# Nanobody substitutions against the phosphohistidine phosphatase SixA

Target, SixA from Neisseriaceae: MDLILWRHAEAEDSRNDMARRLTIKGQQQAKSSAQWLHQHLPNNFQVFCSEAVRAQQTAEFLKQPLTINKLLNPNSHPLNLATFLQQQNAASSTQIWVGHQPWIGQFCAYLLNGIWLPQQFWSVKKSAFWWFDVRFYQQRHQARLKVVLAPAALK

Starting nanobody (VHH): EVQLLESGGGEVQPGGSLRLSCAASGFSVRDGLMSWYRQAPGKQREWVSTIDSNGSTAYAESVKGRFTISRDNAKNTLYLQMSSLRAEDTAVYYCATLIYDDNDDDDDRIREYWGQGTLVTVKP

The two are predicted to dock like this:
Amino acid sequence: MDLILWRHAEAEDSRNDMARRLTIKGQQQAKSSAQWLHQHLPNNFQVFCSEAVRAQQTAEFLKQPLTINKLLNPNSHPLNLATFLQQQNAASSTQIWVGHQPWIGQFCAYLLNGIWLPQQFWSVKKSAFWWFDVRFYQQRHQARLKVVLAPAALK
Amino acid sequence: EVQLLESGGGEVQPGGSLRLSCAASGFSVRDGLMSWYRQAPGKQREWVSTIDSNGSTAYAESVKGRFTISRDNAKNTLYLQMSSLRAEDTAVYYCATLIYDDNDDDDDRIREYWGQGTLVTVKP
Repeated sequence: MDLILWRHAEAEDSRNDMARRLTIKGQQQAKSSAQWLHQHLPNNFQVFCSEAVRAQQTAEFLKQPLTINKLLNPNSHPLNLATFLQQQNAASSTQIWVGHQPWIGQFCAYLLNGIWLPQQFWSVKKSAFWWFDVRFYQQRHQARLKVVLAPAALK
Repeated sequence: EVQLLESGGGEVQPGGSLRLSCAASGFSVRDGLMSWYRQAPGKQREWVSTIDSNGSTAYAESVKGRFTISRDNAKNTLYLQMSSLRAEDTAVYYCATLIYDDNDDDDDRIREYWGQGTLVTVKP
């Protein structure tokens, strides 16, 4: 399956974390990432995002139906995400998960390393995405990294 | 200031039970990602269990079904209920938390905080 892990774009500072909205810069970041993704994704894909407004606003630039999933919320555990991914395993499916650091960077490390090490993560910039080809064999995964892009690389 | 203080360690016979506590200050355990780790003599520190901000729990395979992580938000305390203890569970147990600040644009850093540990000894 194809799995795209997409960090939400820049959001304003606010006392209500889950209601933080994208800044004007954040909207441009999300638009740039979404335009590239739309040009390279197949016609059929699913979009999952966290309950956080900033994640939903980022995902909305794909102009596709969104599935809200609280497993993608801030401070979620990568092993629960691994379980969810295994349940979604369909060989021809394409999924985009819009979420947060640190779990995106931890999950990227998990996919690449084959094991979860809680202190290891990759830096994932705001509105950057990592695109994997993920396959499961005997409840273990093999992941191949296809693309890493950040909005700053997409003028 | 974030501080974590473990307690409840001691000696126990195989098959016995212990409950570890981790008193937290400087943040709320309700909102955090709270974990237990352990380090046996001569081995690397290993992850044991985590409870996330959604209340979802995860366990290392070696402890699944025997250990239960929980928290008491009113006491700002994390717990590890250990049962069916085995000699291989002998270790120093550490409480840890991850504090994350999503406001940094270019360099996301996880801030990790650790307690001093509490020793659990399971007799052979």

The site includes a basic pocket formed by target R7, H8, R20 and R54, with Q101, P102 and F121 nearby. The binder's CDR3 covers this region, its CDR2 lies along target P74 to N80, and its framework rests on target W116, P118 and Q119. Numbering is sequential along each chain and follows no antibody scheme.

All structures and binding outcomes here are predictions, with no experimental measurements behind them. Each candidate is made from, and compared with, the baseline, meaning the best design so far.

1. D102R/I110F is predicted to weaken binding to the target. In the baseline, binder D102 forms salt bridges with target R7, R20 and R54 and a hydrogen bond with H8, while binder I110 sits against target P102 and F121. The candidate cannot be placed reliably. Putting an arginine among three others probably causes repulsion, though the bulkier phenylalanine may contribute.

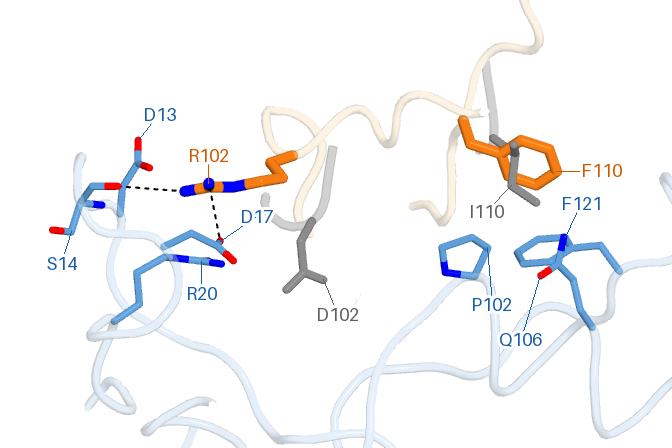
D102R/I110F near target R20, P102 and F121, with old side chains in gray, new ones in orange and target residues in blue. The close-ups each come from a single predicted structure, whose polar contacts are dashed; some don't hold up in repeat predictions, and the text doesn't count them.

2. With D52P/D105S, the binder's predicted hold on the target is looser. Binder D52 originally rests on target S76, and binder D105 pairs with target K25 while lying near the like-charged E10. No dependable pose emerges. Proline may distort CDR2, and serine gives up a charge pair, but the two effects cannot be separated.

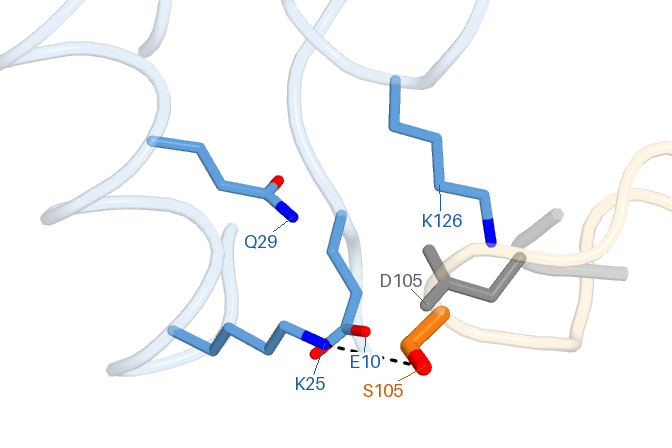
D105S with target E10, K25, Q29 and K126.

3. The binder with S56N/D102N should, by prediction, bind less avidly than the baseline. Binder S56 only grazes target N80, whereas binder D102 engages three arginines. Asparagine has nearly the shape of aspartate without its charge, so lost salt bridges are a plausible cause. The new pose is uncertain, however, and S56N may share the blame.

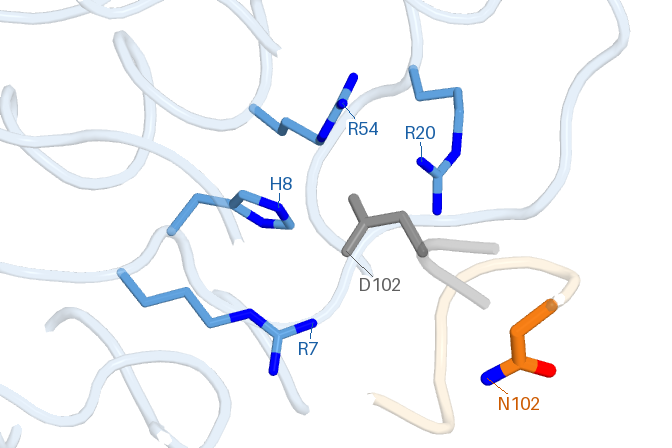
D102N laid onto the earlier design's pose, with target R7, H8, R20 and R54.

4. Should T50Y/S56Q be made, recognition of the target is expected to deteriorate. Binder T50 lies against target H77, and binder S56 is at the fringe of target N80. Both replacements are larger and might crowd this stretch, but the modelled complex is too uncertain to show it.

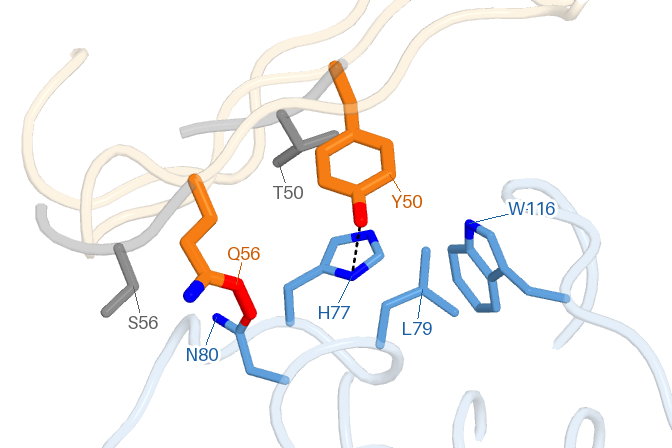
T50Y/S56Q with target H77, L79, N80 and W116.

5. If you make A58F/N103L, predicted binding goes up. Binder A58 touches only target H77, while F58 also reaches L79, a good nonpolar partner for an aromatic ring. Binder L103 keeps the contact with target D13 but loses asparagine's hydrogen bond to R20. Elsewhere, binder D52 gains a hydrogen bond to target N80, binder S53 pairs backbone to backbone with target N75, and binder W47 leaves target L79 and P118. A better seated CDR2 may explain the gain, although neither substitution is tested alone. Both carry forward into the new baseline.

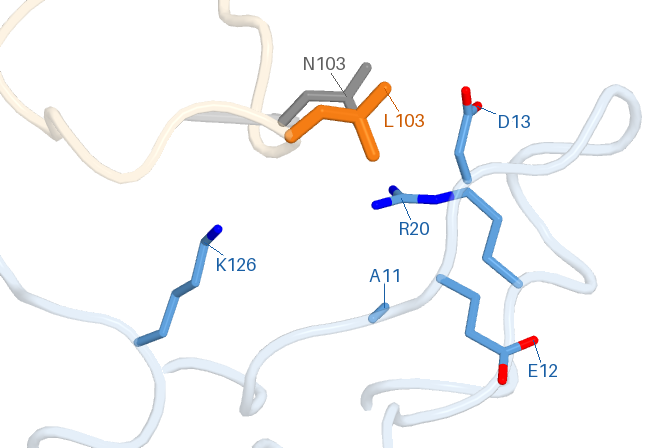
N103L with target A11, E12, D13, R20 and K126.

6. Under T50H, computed binding is far worse. The compact threonine fits against target H77, and with histidine no trustworthy pose is found. Together with the tyrosine in candidate 4, this suggests that binder position 50 lacks room for a ring.

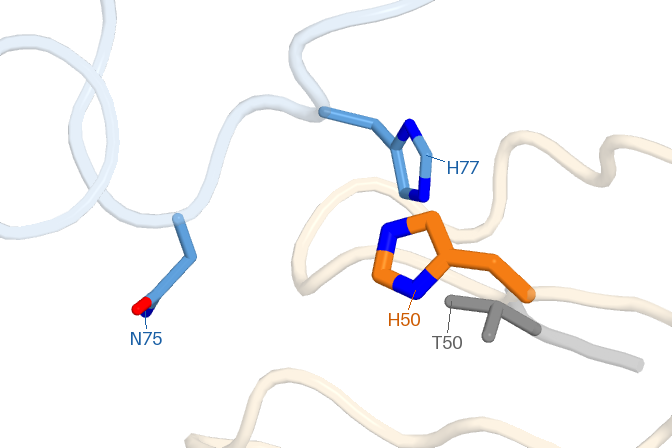
T50H beside target N75 and H77.

7. S56A weakens modelled binding. In the current baseline, binder S56 makes a hydrogen bond to target N80. Alanine has no hydroxyl and only brushes that residue. The missing bond probably accounts for the decline, which comes despite a new contact between binder D108 and target S123.

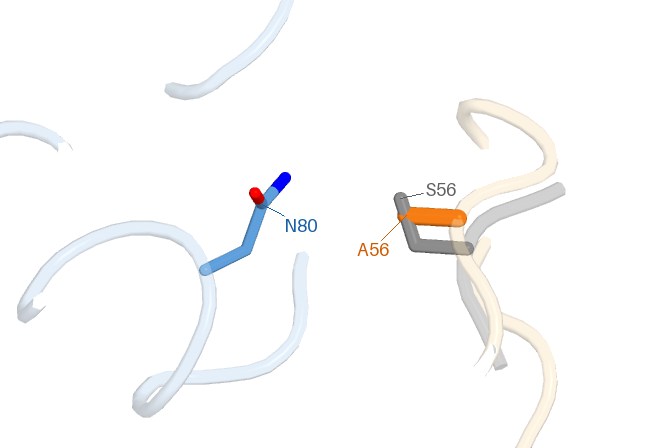
S56A beside target N80.

8. With N54G/D102E, the predicted hold is much looser. Binder N54 hydrogen-bonds to target S76 and the K70 backbone, whereas glycine makes no lasting contact. Binder E102 retains the salt bridges to target R20 and R54 and its backbone bond to K126, but loses the bond to H8. The pose also shifts: binder D52 and S53 lose contacts along target N75 to H77, while binder W47 regains target P118 and binder Y100 bonds to target R7. Either a loosened CDR2 or the longer acid could be responsible.

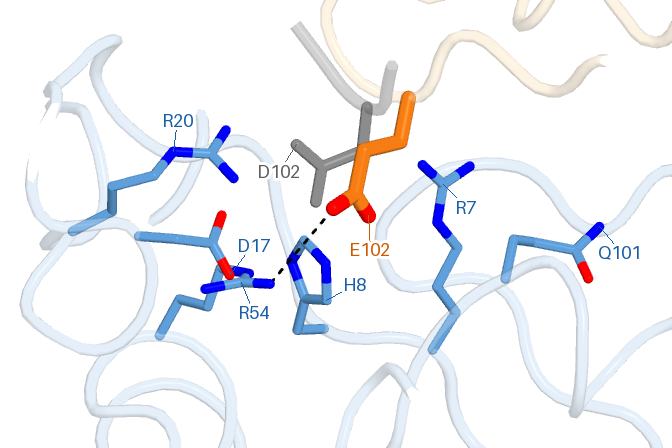
D102E with target R7, H8, R20 and R54.

9. The binder with N54Q is expected to bind about as avidly as the baseline. Glutamine keeps the hydrogen bond to the target K70 backbone and trades the one to S76 for packing against K70. The exchange appears roughly even, and the baseline keeps N54.

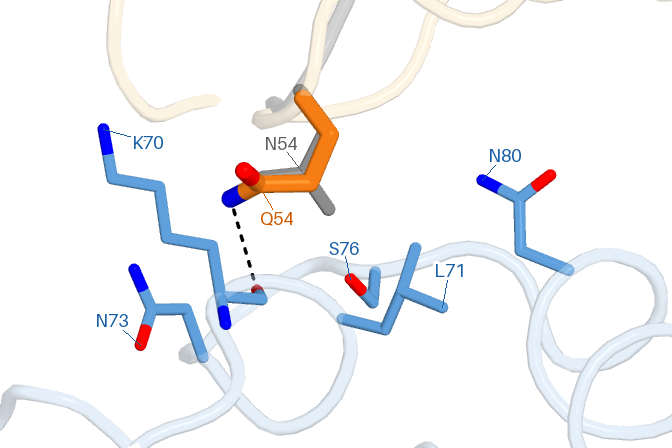
N54Q with target K70, L71, N73, S76 and N80.

10. Should F58T/D102Y be made, predicted recognition deteriorates sharply. The substitutions remove the ring that covers target H77 and L79, along with the carboxylate that engages target H8, R20 and R54. The candidate has no reliable pose, so the damage could come from reduced packing, a bulky neutral residue in the basic pocket, or both.

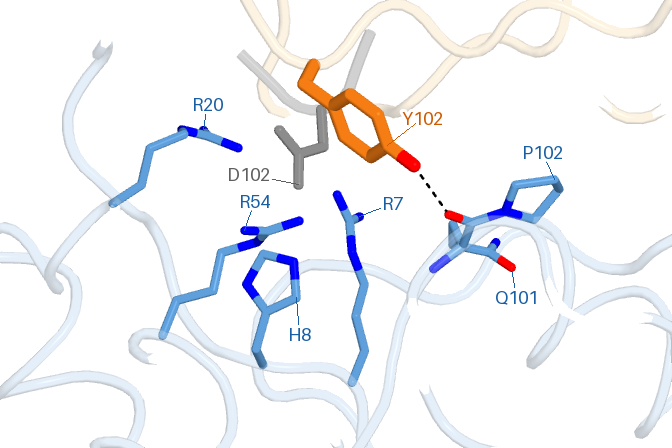
D102Y with target R7, H8, R20 and R54.

11. If you make Y100D, computed binding goes up greatly. In the baseline, binder Y100 leans on target Q101 and P102. Aspartate keeps the Q101 contact and adds a salt bridge to target R7, suggesting that the basic pocket welcomes a second acid. Binder L98 now covers target P102, and framework residues Y37 and W47 pick up target Q119 and P118, respectively. Y100D joins A58F/N103L in the baseline.

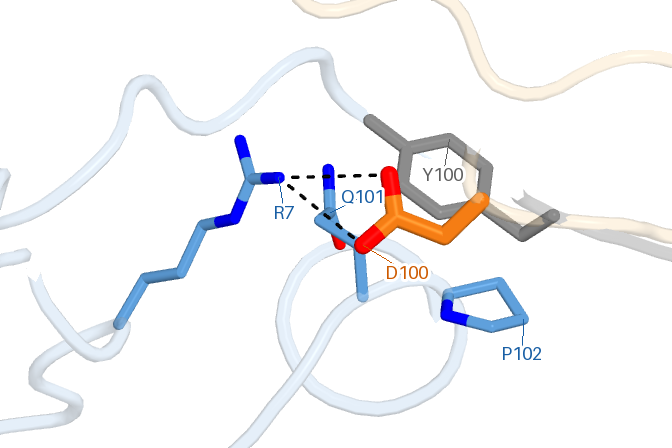
Y100D with target R7, Q101 and P102.

12. Under S53W, predicted binding is far worse. Binder S53 nestles against target N75 and hydrogen-bonds to the backbone of P74 and N75. Tryptophan lacks the hydroxyl and is probably too large for so close an approach, though its own placement is unresolved.

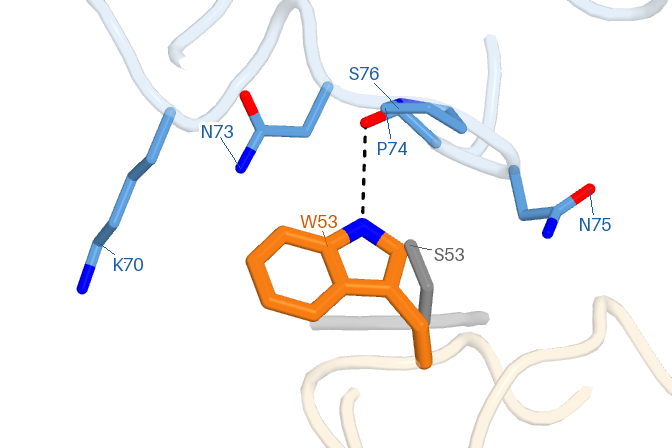
S53W with target K70, N73, P74, N75 and S76.

13. S53K/F58S greatly weakens modelled binding. A long, charged lysine replaces the serine bonded to target P74 and N75, and a small, polar serine replaces the ring on target H77 and L79. Each plausibly removes a CDR2 anchor, but no credible pose is available to show the new contacts.

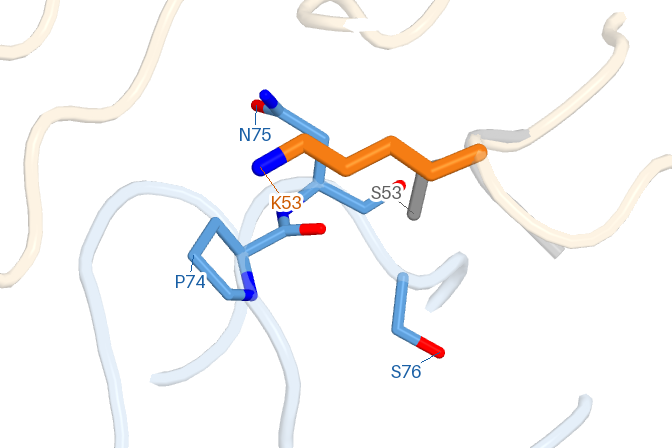
S53K laid onto the earlier design's pose, with target P74, N75 and S76.

14. With S53T/D102N, the computed hold is much looser. Binder T53 still touches target N75 but, despite its hydroxyl, makes none of serine's hydrogen bonds. Binder N102 keeps its backbone bond to target K126, packs against that residue and bonds to R7, yet loses the H8 bond and the R20 salt bridge. Both substitutions look conservative, and either set of losses could explain the drop.

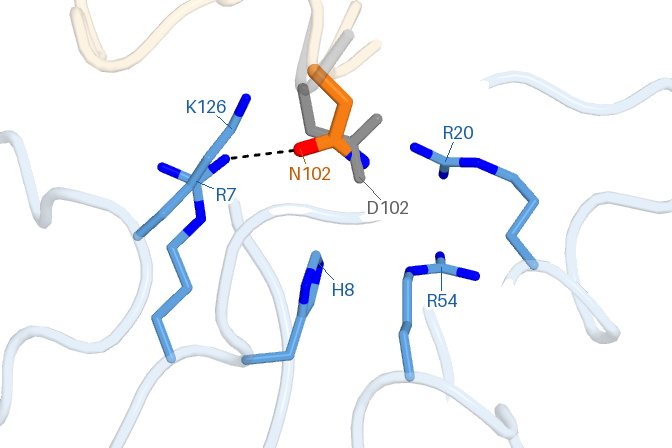
D102N with target R7, H8, R20, R54 and K126.

15. The binder with G32D is predicted to bind far less avidly than the baseline. G32, in CDR1, scarcely reaches target N75, whereas aspartate forms a hydrogen bond with it. The contacts therefore do not explain the result. The loop may need glycine's backbone freedom, or partly burying a charge may be costly.

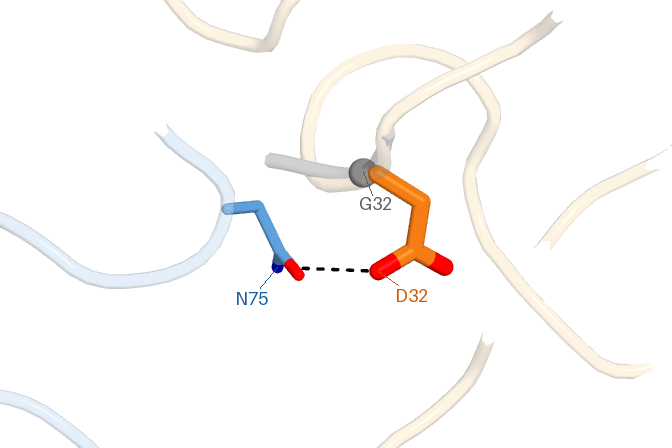
G32D beside target N75.

16. Should S53Q be made, recognition is expected to deteriorate. Glutamine retains the packing and backbone pairing with target N75 and adds hydrogen bonds to target S76 and the K70 backbone. However, serine's other bonds to the P74 and N75 backbone disappear, and binder N54 loses its bond to target S76. The longer side chain seems to compete with its neighbor while giving up a closer fit.

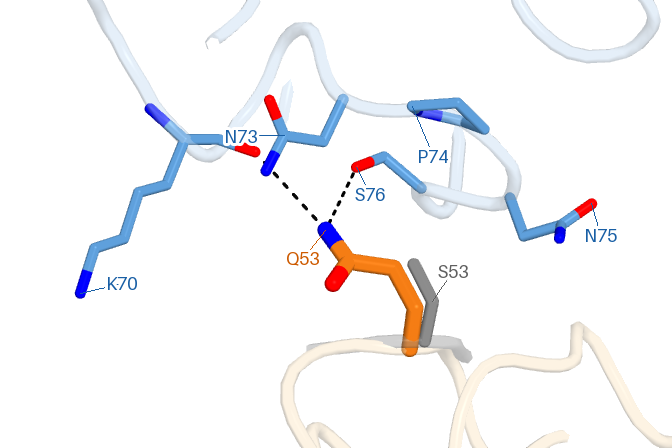
S53Q with target K70, N73, P74, N75 and S76.

The best design overall is candidate 11, which carries A58F/Y100D/N103L. It is predicted to bind far better than the starting nanobody, and its interface is modelled with moderate confidence.

Final sequence: EVQLLESGGGEVQPGGSLRLSCAASGFSVRDGLMSWYRQAPGKQREWVSTIDSNGSTFYAESVKGRFTISRDNAKNTLYLQMSSLRAEDTAVYYCATLIDDDLDDDDDRIREYWGQGTLVTVKP

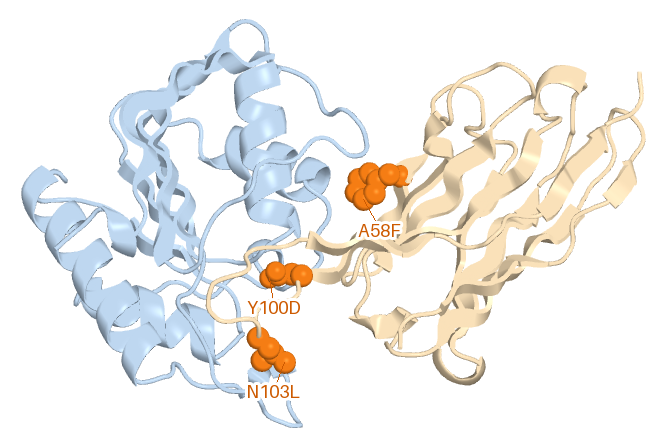
The whole final complex, with the target in pale blue, the binder in pale orange and the A58F/Y100D/N103L side chains as orange spheres.

Against SixA, the predictions favor short acidic side chains where CDR3 meets the basic pocket: binder D100 for target R7, and binder D102 for target H8 and R20. The evidence for D100 comes from a single substitution. Every candidate replacing D102 fares worse, but each also carries a second change. Nonpolar binder residues supply the surrounding packing, with L98 and I110 on target P102, and framework Y37, W47 and W114 on the patch formed by target W116, P118 and Q119.

Along target P74 to N80, the predictions favor small polar side chains in CDR2: T50 for a close fit, and D52, S53 and S56 for hydrogen bonds. Binder position 54 accepts either asparagine or glutamine. An aromatic residue at binder position 58 suits target H77 and L79, although its benefit is not separated from that of binder L103. The binder changes to avoid are a ring at 50, larger side chains at 53, loss of the hydroxyl at 56, aspartate at 32 and, probably, a neutral or positive residue at 102.